Scientist: The target is a bacterial YcfA-like protein: MHRLNKIQKILKTYKLQVVNTKKGKHPFKVKGIILGTTRHHTYPLKVHGKNPEISKSYLNGIIEEFNLPGNAFTT

The starting binder is a nanobody, numbered sequentially along its chain: QVQLQESGGGLVQPGGSLRLSCAASGSISNMNKAGWYRQTPGNQRELVATITSLGRTDYADSLKGRFTISRENAENTVYLQMNSLKPEDTAIYYCKYFVVYPGGTVINYWGQGTQVTVSS

The predicted pose of the binder on its target:
């Protein structure tokens, strides 16, 4: 499992951002251009804490929603 | 460079089946998105099916239930199973690989095309 700070660094290499919506039920979002398109997209992360662990299902969702390679988070 | 080799096209009677293959070679990871498109003379290429790096599939609505896209990661190969073929399925079928490189650069690679002919 990766923590949010680590995945945020990986996402920056694909020009994607993790945005903190401050307080609320969905404090984090992944946003950016879907790779290979001109479409902007936002994918919510329903996680809590300052540097939460990000589940495999969320990582796969990011891969699928932004057209990332399937090995984007394997390091 | 990435090279794509399509195979499996040909002549088939209505109601028949064909399985198209697209083998990728070169500096490519099988963890990239792929798809099949088709084209008839005088028309733009149209999407048939896509398969994501993690195996999620999408199909053109008119083809749903008759065509199945799949992939074999160990062989860098993507397949299109075409069942219940109709004369209107006659077209050149192209595979496409969507390759993401470090730094987020995207390159689309296309196969040469394989003819599918469904005789009425």
């Amino acid at each position: 499992m990766h923590r949010l700070n680590k995945i945020q660094k990986i996402l920056k290499t694909y020009k994607l951002q993790v945005v903190n919506t401050k307080k609320g039920k969905h404090p984090f979002k992944v946003k950016g251009i879907i790779l290979g398109t001109t479409r902007h997209h936002t994918y919510p992360l329903k996680v809590h804490g300052k540097n939460p662990e990000i589940s495999k299902s969320y990582l796969n969702g990011i891969i699928e929603e932004f057209n990332l390679p399937g090995n984007a988070f394997t390091t | 460079q990435v090279q794509l080799q399509e195979s499996g096209g040909g002549l088939v009677q209505p109601g028949g089946s064909l399985r198209l293959s697209c083998a990728a070679s070169g500096s490519i990871s099988n963890m990239n998105k792929a798809g099949w498109y088709r084209q008839t003379p005088g028309n733009q290429r149209e999407l048939v099916a896509t398969i994501t790096s993690l195996g999620r599939t999408d199909y053109a609505d008119s083809l749903k239930g008759r065509f199945t896209i799949s992939r074999e990661n160990a062989e860098n190969t993507v397949y299109l199973q075409m069942n219940s073929l109709k004369p209107e399925d006659t077209a050149i079928y192209y595979c496409k690989y969507f390759v993401v490189y470090p730094g987020g650069t995207v390159i689309n690679y296309w196969g040469q095309g394989t003819q599918v002919t469904v005789s009425s």

Where do they meet?

Colleague: The site spans the target's helical Thr13, Tyr14, Asn60, Ile63 and Glu64, and loop residues Lys15, Leu35, Gly36 and Asn67 through Asn71. The binder's CDR1 meets target Gly70, CDR2 gathers around Glu64, and CDR3 covers Tyr14, Leu35, Gly36, Asn67 and Pro69. All structures and binding effects here are computed, and none is measured.

Scientist: The first trial changes threonine 52 to isoleucine, phenylalanine 98 to leucine, valine 100 to serine and glycine 103 to leucine. What happens?

Colleague: Predicted binding is greatly reduced, and no reliable complex emerges. Losing the hydroxyl that bonds to target Glu64 while shrinking two hydrophobic CDR3 side chains may be too much.

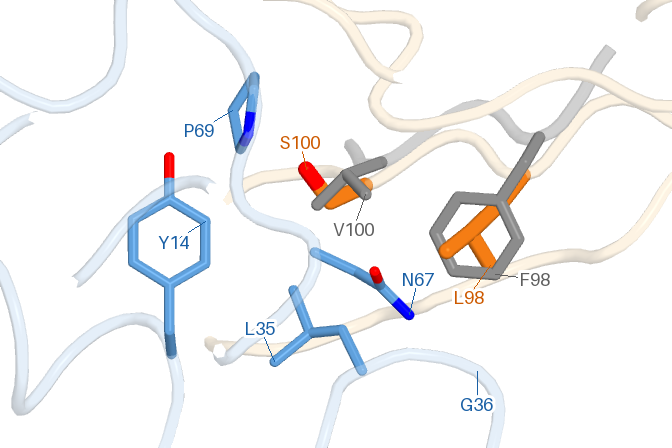
Phenylalanine 98 to leucine and valine 100 to serine near target Tyr14, Gly36 and Asn67, with old side chains gray, new ones orange and target residues blue. These views use one predicted model apiece and draw its polar contacts as dashes; the description keeps to bonds found in a majority of the models.

Scientist: What about serine 29 to glutamate with valine 100 to alanine?

Colleague: Predicted binding is improved, making this the current lead. In CDR1, Glu29's backbone hydrogen-bonds to target Asn71, and Asn32 gains a bond to target Leu68's backbone. These may outweigh Ala100 keeping target Pro69 but giving up packing on Tyr14 and Leu35.

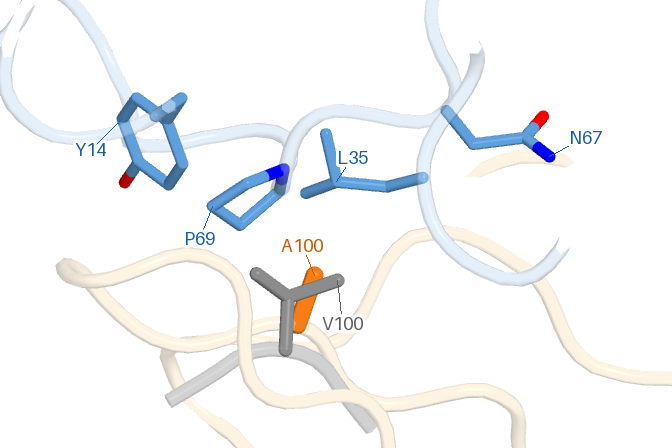
Valine 100 to alanine near target Tyr14, Leu35 and Pro69.

Scientist: And phenylalanine 98 to glycine?

Colleague: It scores below the current lead. The ring rests against target Gly36 and Asn67, where glycine makes no lasting contact. Binder Met31 also loses its backbone bond to target Gly70, suggesting that the ring helps seat neighboring loops.

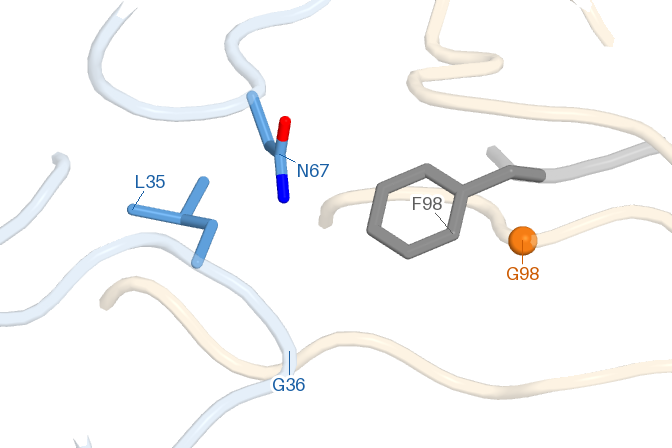
Phenylalanine 98 to glycine near target Leu35, Gly36 and Asn67.

Scientist: Tyrosine 101 to arginine?

Colleague: That replacement is predicted to be strongly deleterious. Both side chains only graze target Tyr14, yet CDR1 loses its bonds to target Gly70 and Asn71. The tyrosine may support the binder's loop shape.

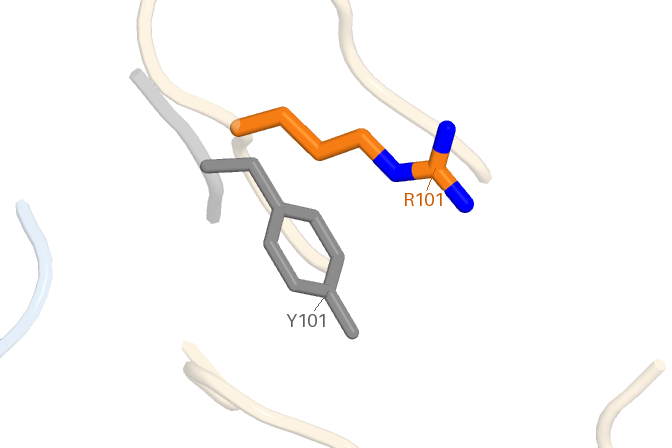
Tyrosine 101 to arginine, with no target residue near enough to draw.

Scientist: Take asparagine 32 to methionine, leucine 54 to valine, alanine 100 to leucine and glycine 103 to arginine.

Colleague: The variant scores far below the current lead, with no trustworthy placement. Methionine cannot reproduce the amide's bond to target Leu68, and valine has less reach toward target Asn60, Ile63 and Glu64, but no cause is isolated.

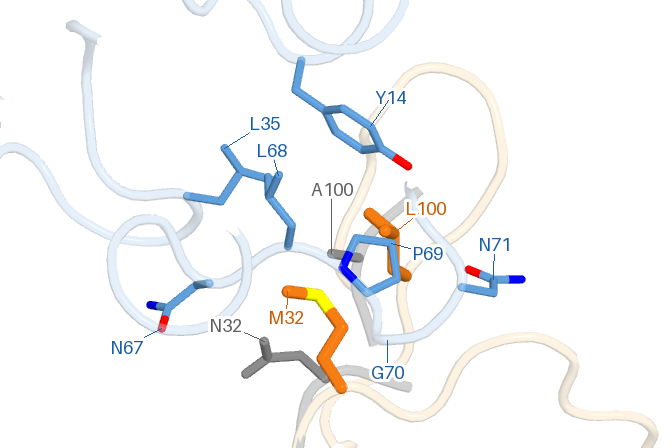
Asparagine 32 to methionine and alanine 100 to leucine, overlaid on the earlier pose near target Tyr14, Leu68 and Pro69.

Scientist: How about glutamate 29 to asparagine with proline 102 to tryptophan?

Colleague: Predicted binding is sharply reduced. Asn29 keeps the backbone bond to target Asn71 and Trp102 adds packing on target Thr13, but the Gly70 bond disappears. Removing proline may loosen CDR3.

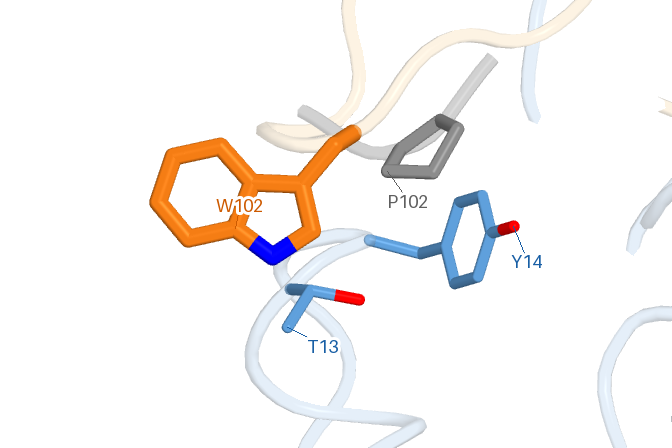
Proline 102 to tryptophan near target Thr13 and Tyr14.

Scientist: Asparagine 32 to lysine, arginine 56 to valine, tyrosine 101 to phenylalanine and valine 106 to tryptophan?

Colleague: Together they are predicted to be highly deleterious, leaving the binding geometry uncertain. Tryptophan may crowd target Leu35 and Gly36, where valine fits, and lysine replaces the amide bonded to target Leu68.

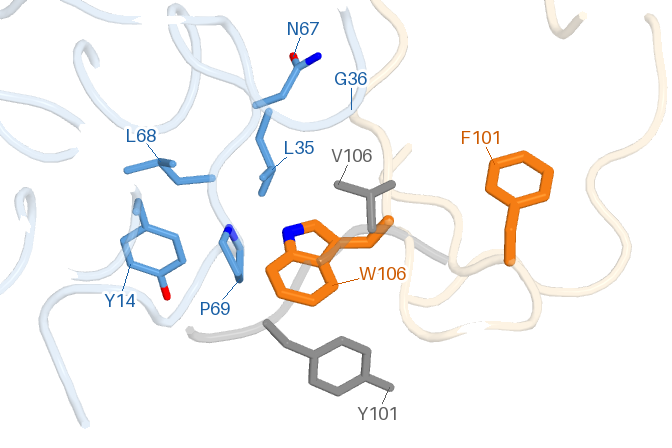
Valine 106 to tryptophan and tyrosine 101 to phenylalanine near target Tyr14, Leu35 and Gly36.

Scientist: What of phenylalanine 98 to histidine with glycine 104 to phenylalanine?

Colleague: Predicted binding is much reduced, without a dependable pose. Histidine brings polarity against target Gly36 and Asn67, while a ring at 104 may not fit where glycine skims target Thr13, Tyr14 and Leu35.

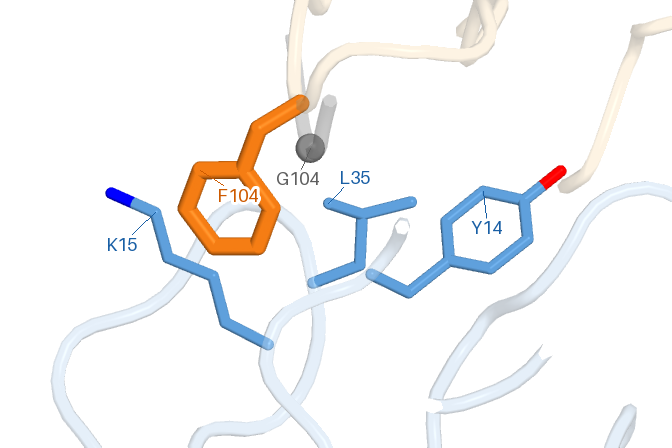
Glycine 104 to phenylalanine near target Tyr14, Lys15 and Leu35.

Scientist: And glycine 104 to alanine alone?

Colleague: It scores far below the current lead. Ala104 gains a backbone bond to target Thr13 and packing on Tyr14 and Lys15, but CDR1 loses its bonds to target Gly70 and Leu68. A gain at one edge seems to unsettle the other.

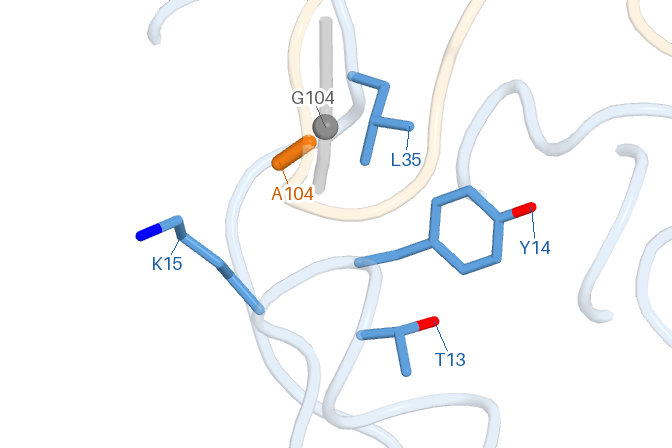
Glycine 104 to alanine near target Thr13, Tyr14 and Lys15.

Scientist: Consider asparagine 30 to aspartate, asparagine 32 to serine, threonine 52 to tyrosine and glycine 104 to leucine.

Colleague: The set is predicted to be very deleterious. Ser32 bonds to target Asn67's backbone instead of Leu68's, the other new residues hardly reach the target, and CDR1's bonds to Gly70 and Asn71 vanish.

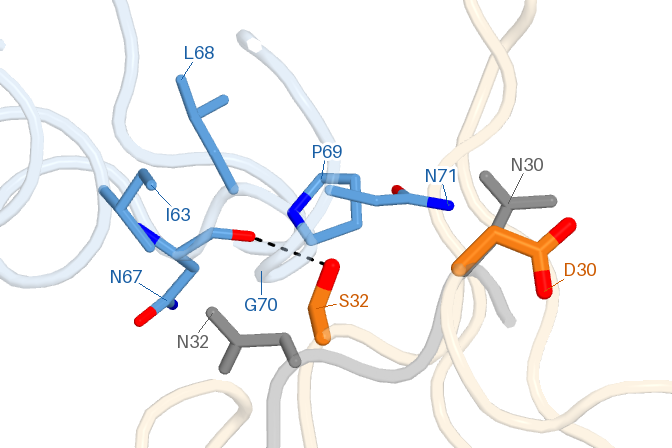
Asparagine 32 to serine and asparagine 30 to aspartate near target Asn67, Leu68 and Asn71.

Scientist: Methionine 31 to tryptophan?

Colleague: Predicted binding is improved, and this becomes the current lead. Both residues bond to target Gly70 through the backbone, and Ala100 loses packing on target Pro69, so the contacts don't explain the gain.

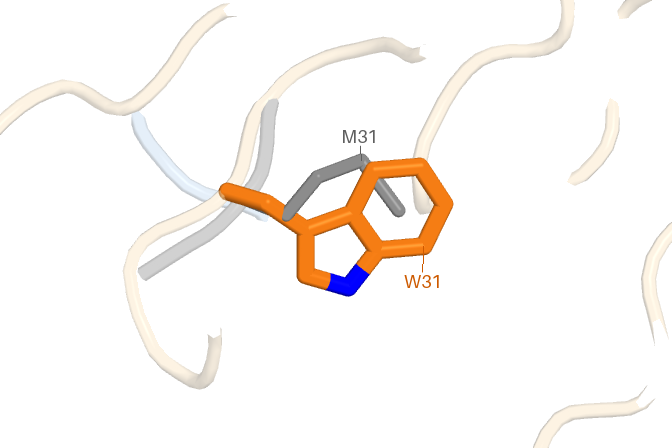
Methionine 31 to tryptophan, with no target residue within drawing range.

Scientist: Leucine 54 to methionine, arginine 56 to serine, tyrosine 101 to arginine and valine 106 to threonine?

Colleague: This scores far below the current lead and yields no credible arrangement. Serine cannot keep arginine's salt bridge to target Glu64, threonine puts a hydroxyl by hydrophobic target Leu35, and Arg101 is already unfavorable alone.

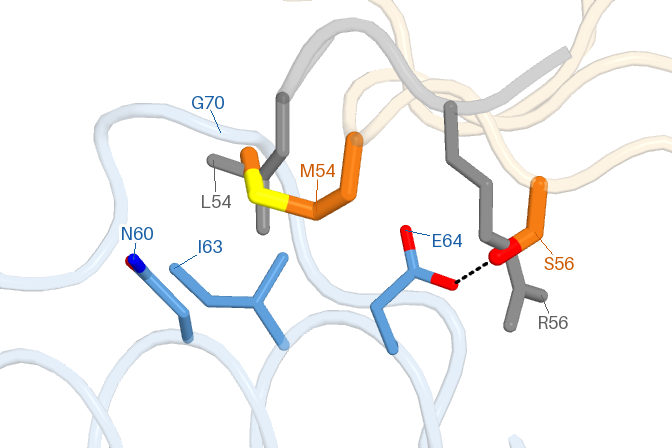
Leucine 54 to methionine and arginine 56 to serine near target Asn60, Ile63 and Glu64.

Scientist: What does glutamate 29 to serine with leucine 54 to phenylalanine do?

Colleague: Predicted binding is reduced. Ser29 adds a bond to target Asn71 and Phe54 covers the same helical patch as leucine, but binder Ser53 loses its bond to target Gly70. The bulkier ring may displace CDR2.

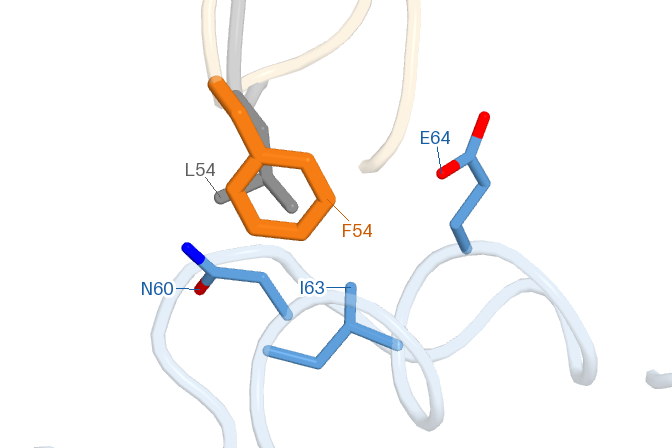
Leucine 54 to phenylalanine near target Asn60, Ile63 and Glu64.

Scientist: Asparagine 30 to glutamine with phenylalanine 98 to leucine?

Colleague: The pair is predicted to be strongly deleterious. Gln30 adds packing on target Pro69 and Asn71, but Leu98 holds only target Gly36, letting go of Asn67. CDR1 also loses bonds to target Leu68 and Gly70, and Glu29's bond to Asn71.

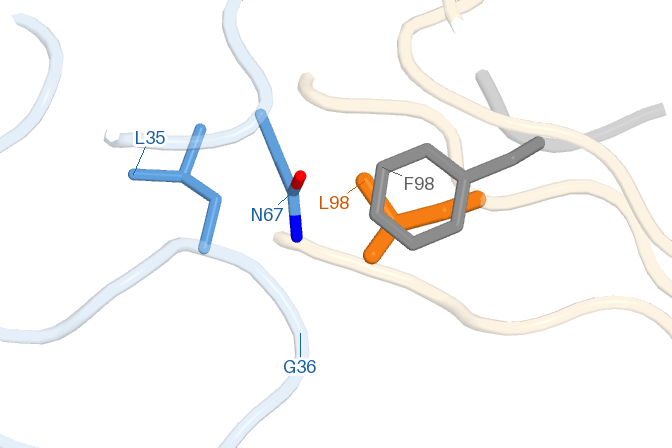
Phenylalanine 98 to leucine near target Leu35, Gly36 and Asn67.

Scientist: Now serine 53 to tyrosine, aspartate 58 to asparagine, alanine 100 to valine and glycine 104 to alanine.

Colleague: This scores above the current lead and takes its place. Tyr53 trades a hydrogen bond for packing on target Gly70, Val100 sits against target Tyr14 and Pro69, and position 58 stays out of contact. Ala104 again engages target Thr13, Tyr14 and Lys15, now with CDR1's bonds intact. Its effect apparently depends on the residues around it.

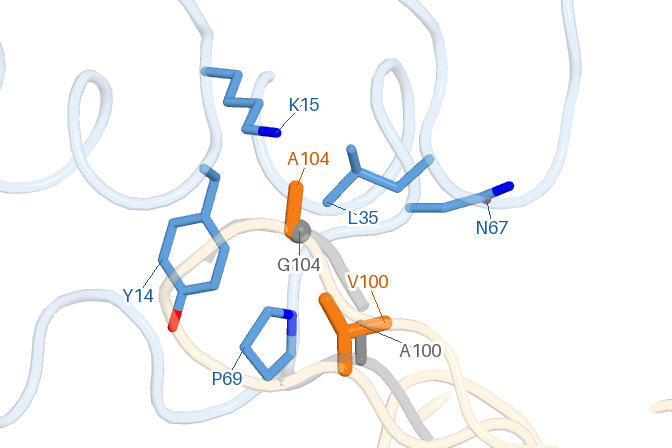
Glycine 104 to alanine and alanine 100 to valine near target Tyr14, Lys15 and Pro69.

Scientist: Tyrosine 53 to serine with phenylalanine 98 to glutamate?

Colleague: Predicted binding is greatly reduced. Ser53 regains its bond to target Gly70, but Glu98 finds no stable partner, and CDR1's bonds to target Gly70 and Leu68 break. A carboxylate probably suits the ring's site poorly.

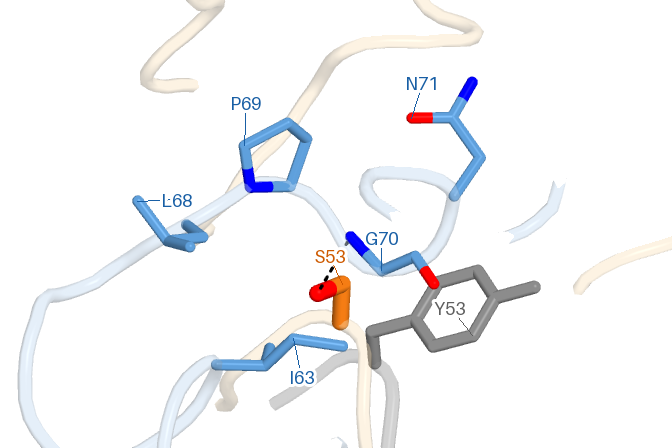
Tyrosine 53 to serine near target Pro69, Gly70 and Asn71.

Scientist: Glutamate 29 to glycine, asparagine 32 to glutamine, threonine 52 to serine and arginine 56 to lysine?

Colleague: The result scores far below the current lead. The longer Gln32 still packs but misses target Leu68's backbone, Ser52 keeps only the hydrogen bond to target Glu64, and binder Lys33 loses its bond to target Asn67. Exact reach may matter more than similar chemistry.

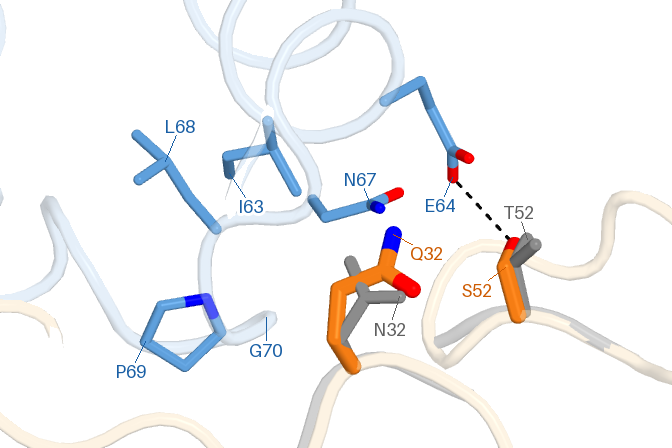
Asparagine 32 to glutamine and threonine 52 to serine near target Glu64, Asn67 and Leu68.

Scientist: And asparagine 30 to tryptophan, tryptophan 31 to serine, asparagine 32 to serine and valine 106 to methionine?

Colleague: These are predicted to be severely deleterious. Trp30 packs on target Pro69 and Asn71, and both serines make hydrogen bonds. However, Ser32 loses asparagine's packing, Met106 leaves target Gly36, and binder Lys33 and Phe98 release target Asn67.

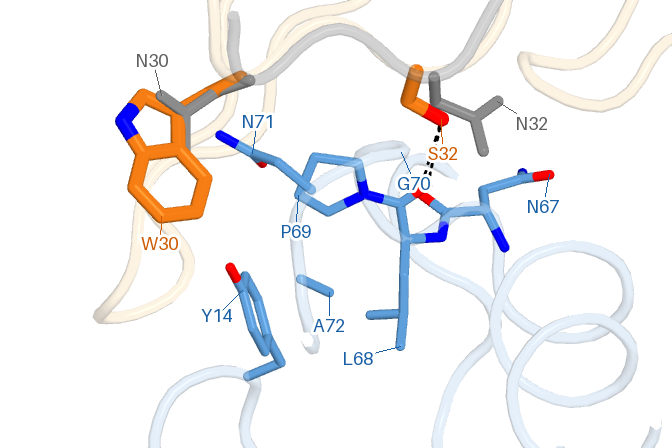
Asparagine 32 to serine and asparagine 30 to tryptophan near target Asn67, Leu68, Pro69 and Asn71.

Scientist: Which design is best overall?

Colleague: The one carrying Glu29, Trp31, Tyr53, Asn58 and Ala104, with Val100 restored. Its interface is confidently modelled, and its predicted binding is greatly improved over the start: QVQLQESGGGLVQPGGSLRLSCAASGSIENWNKAGWYRQTPGNQRELVATITYLGRTNYADSLKGRFTISRENAENTVYLQMNSLKPEDTAIYYCKYFVVYPGATVINYWGQGTQVTVSS

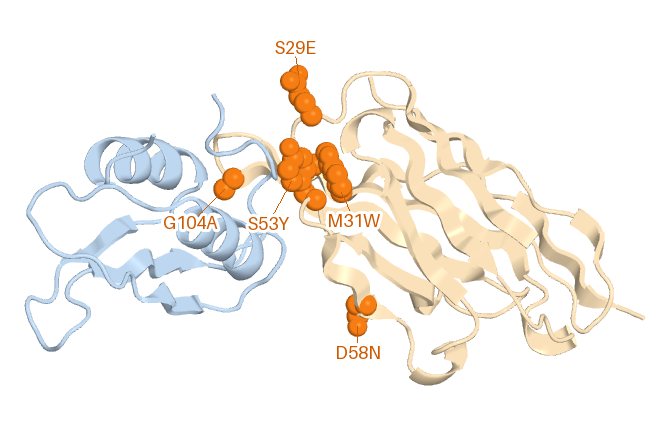
The final complex, with the target pale blue, the binder pale orange and side chains differing from the start as orange spheres.

Scientist: So what does this target want?

Colleague: The predictions favor a CDR1 that hydrogen-bonds along the target's Asn67 to Asn71 loop, through the backbone at binder positions 29 and 31, a short amide at 32, and Lys33. Tryptophan is preferred to methionine at 31. In CDR2, the best design puts threonine's hydroxyl on target Glu64, Tyr53 on Gly70 and Leu54 against the helix. In CDR3, the predictions favor phenylalanine at 98 over target Gly36 and Asn67, with compact hydrophobic residues at 100 and 106. Alanine at 104 is favored only in combination.

They argue against replacing Phe98 or Asn32, arginine at 101 and bulk at 104, though much of that evidence comes from combined replacements. Above all, they disfavor new contacts that cost binder residue 31 its backbone bond to target Gly70.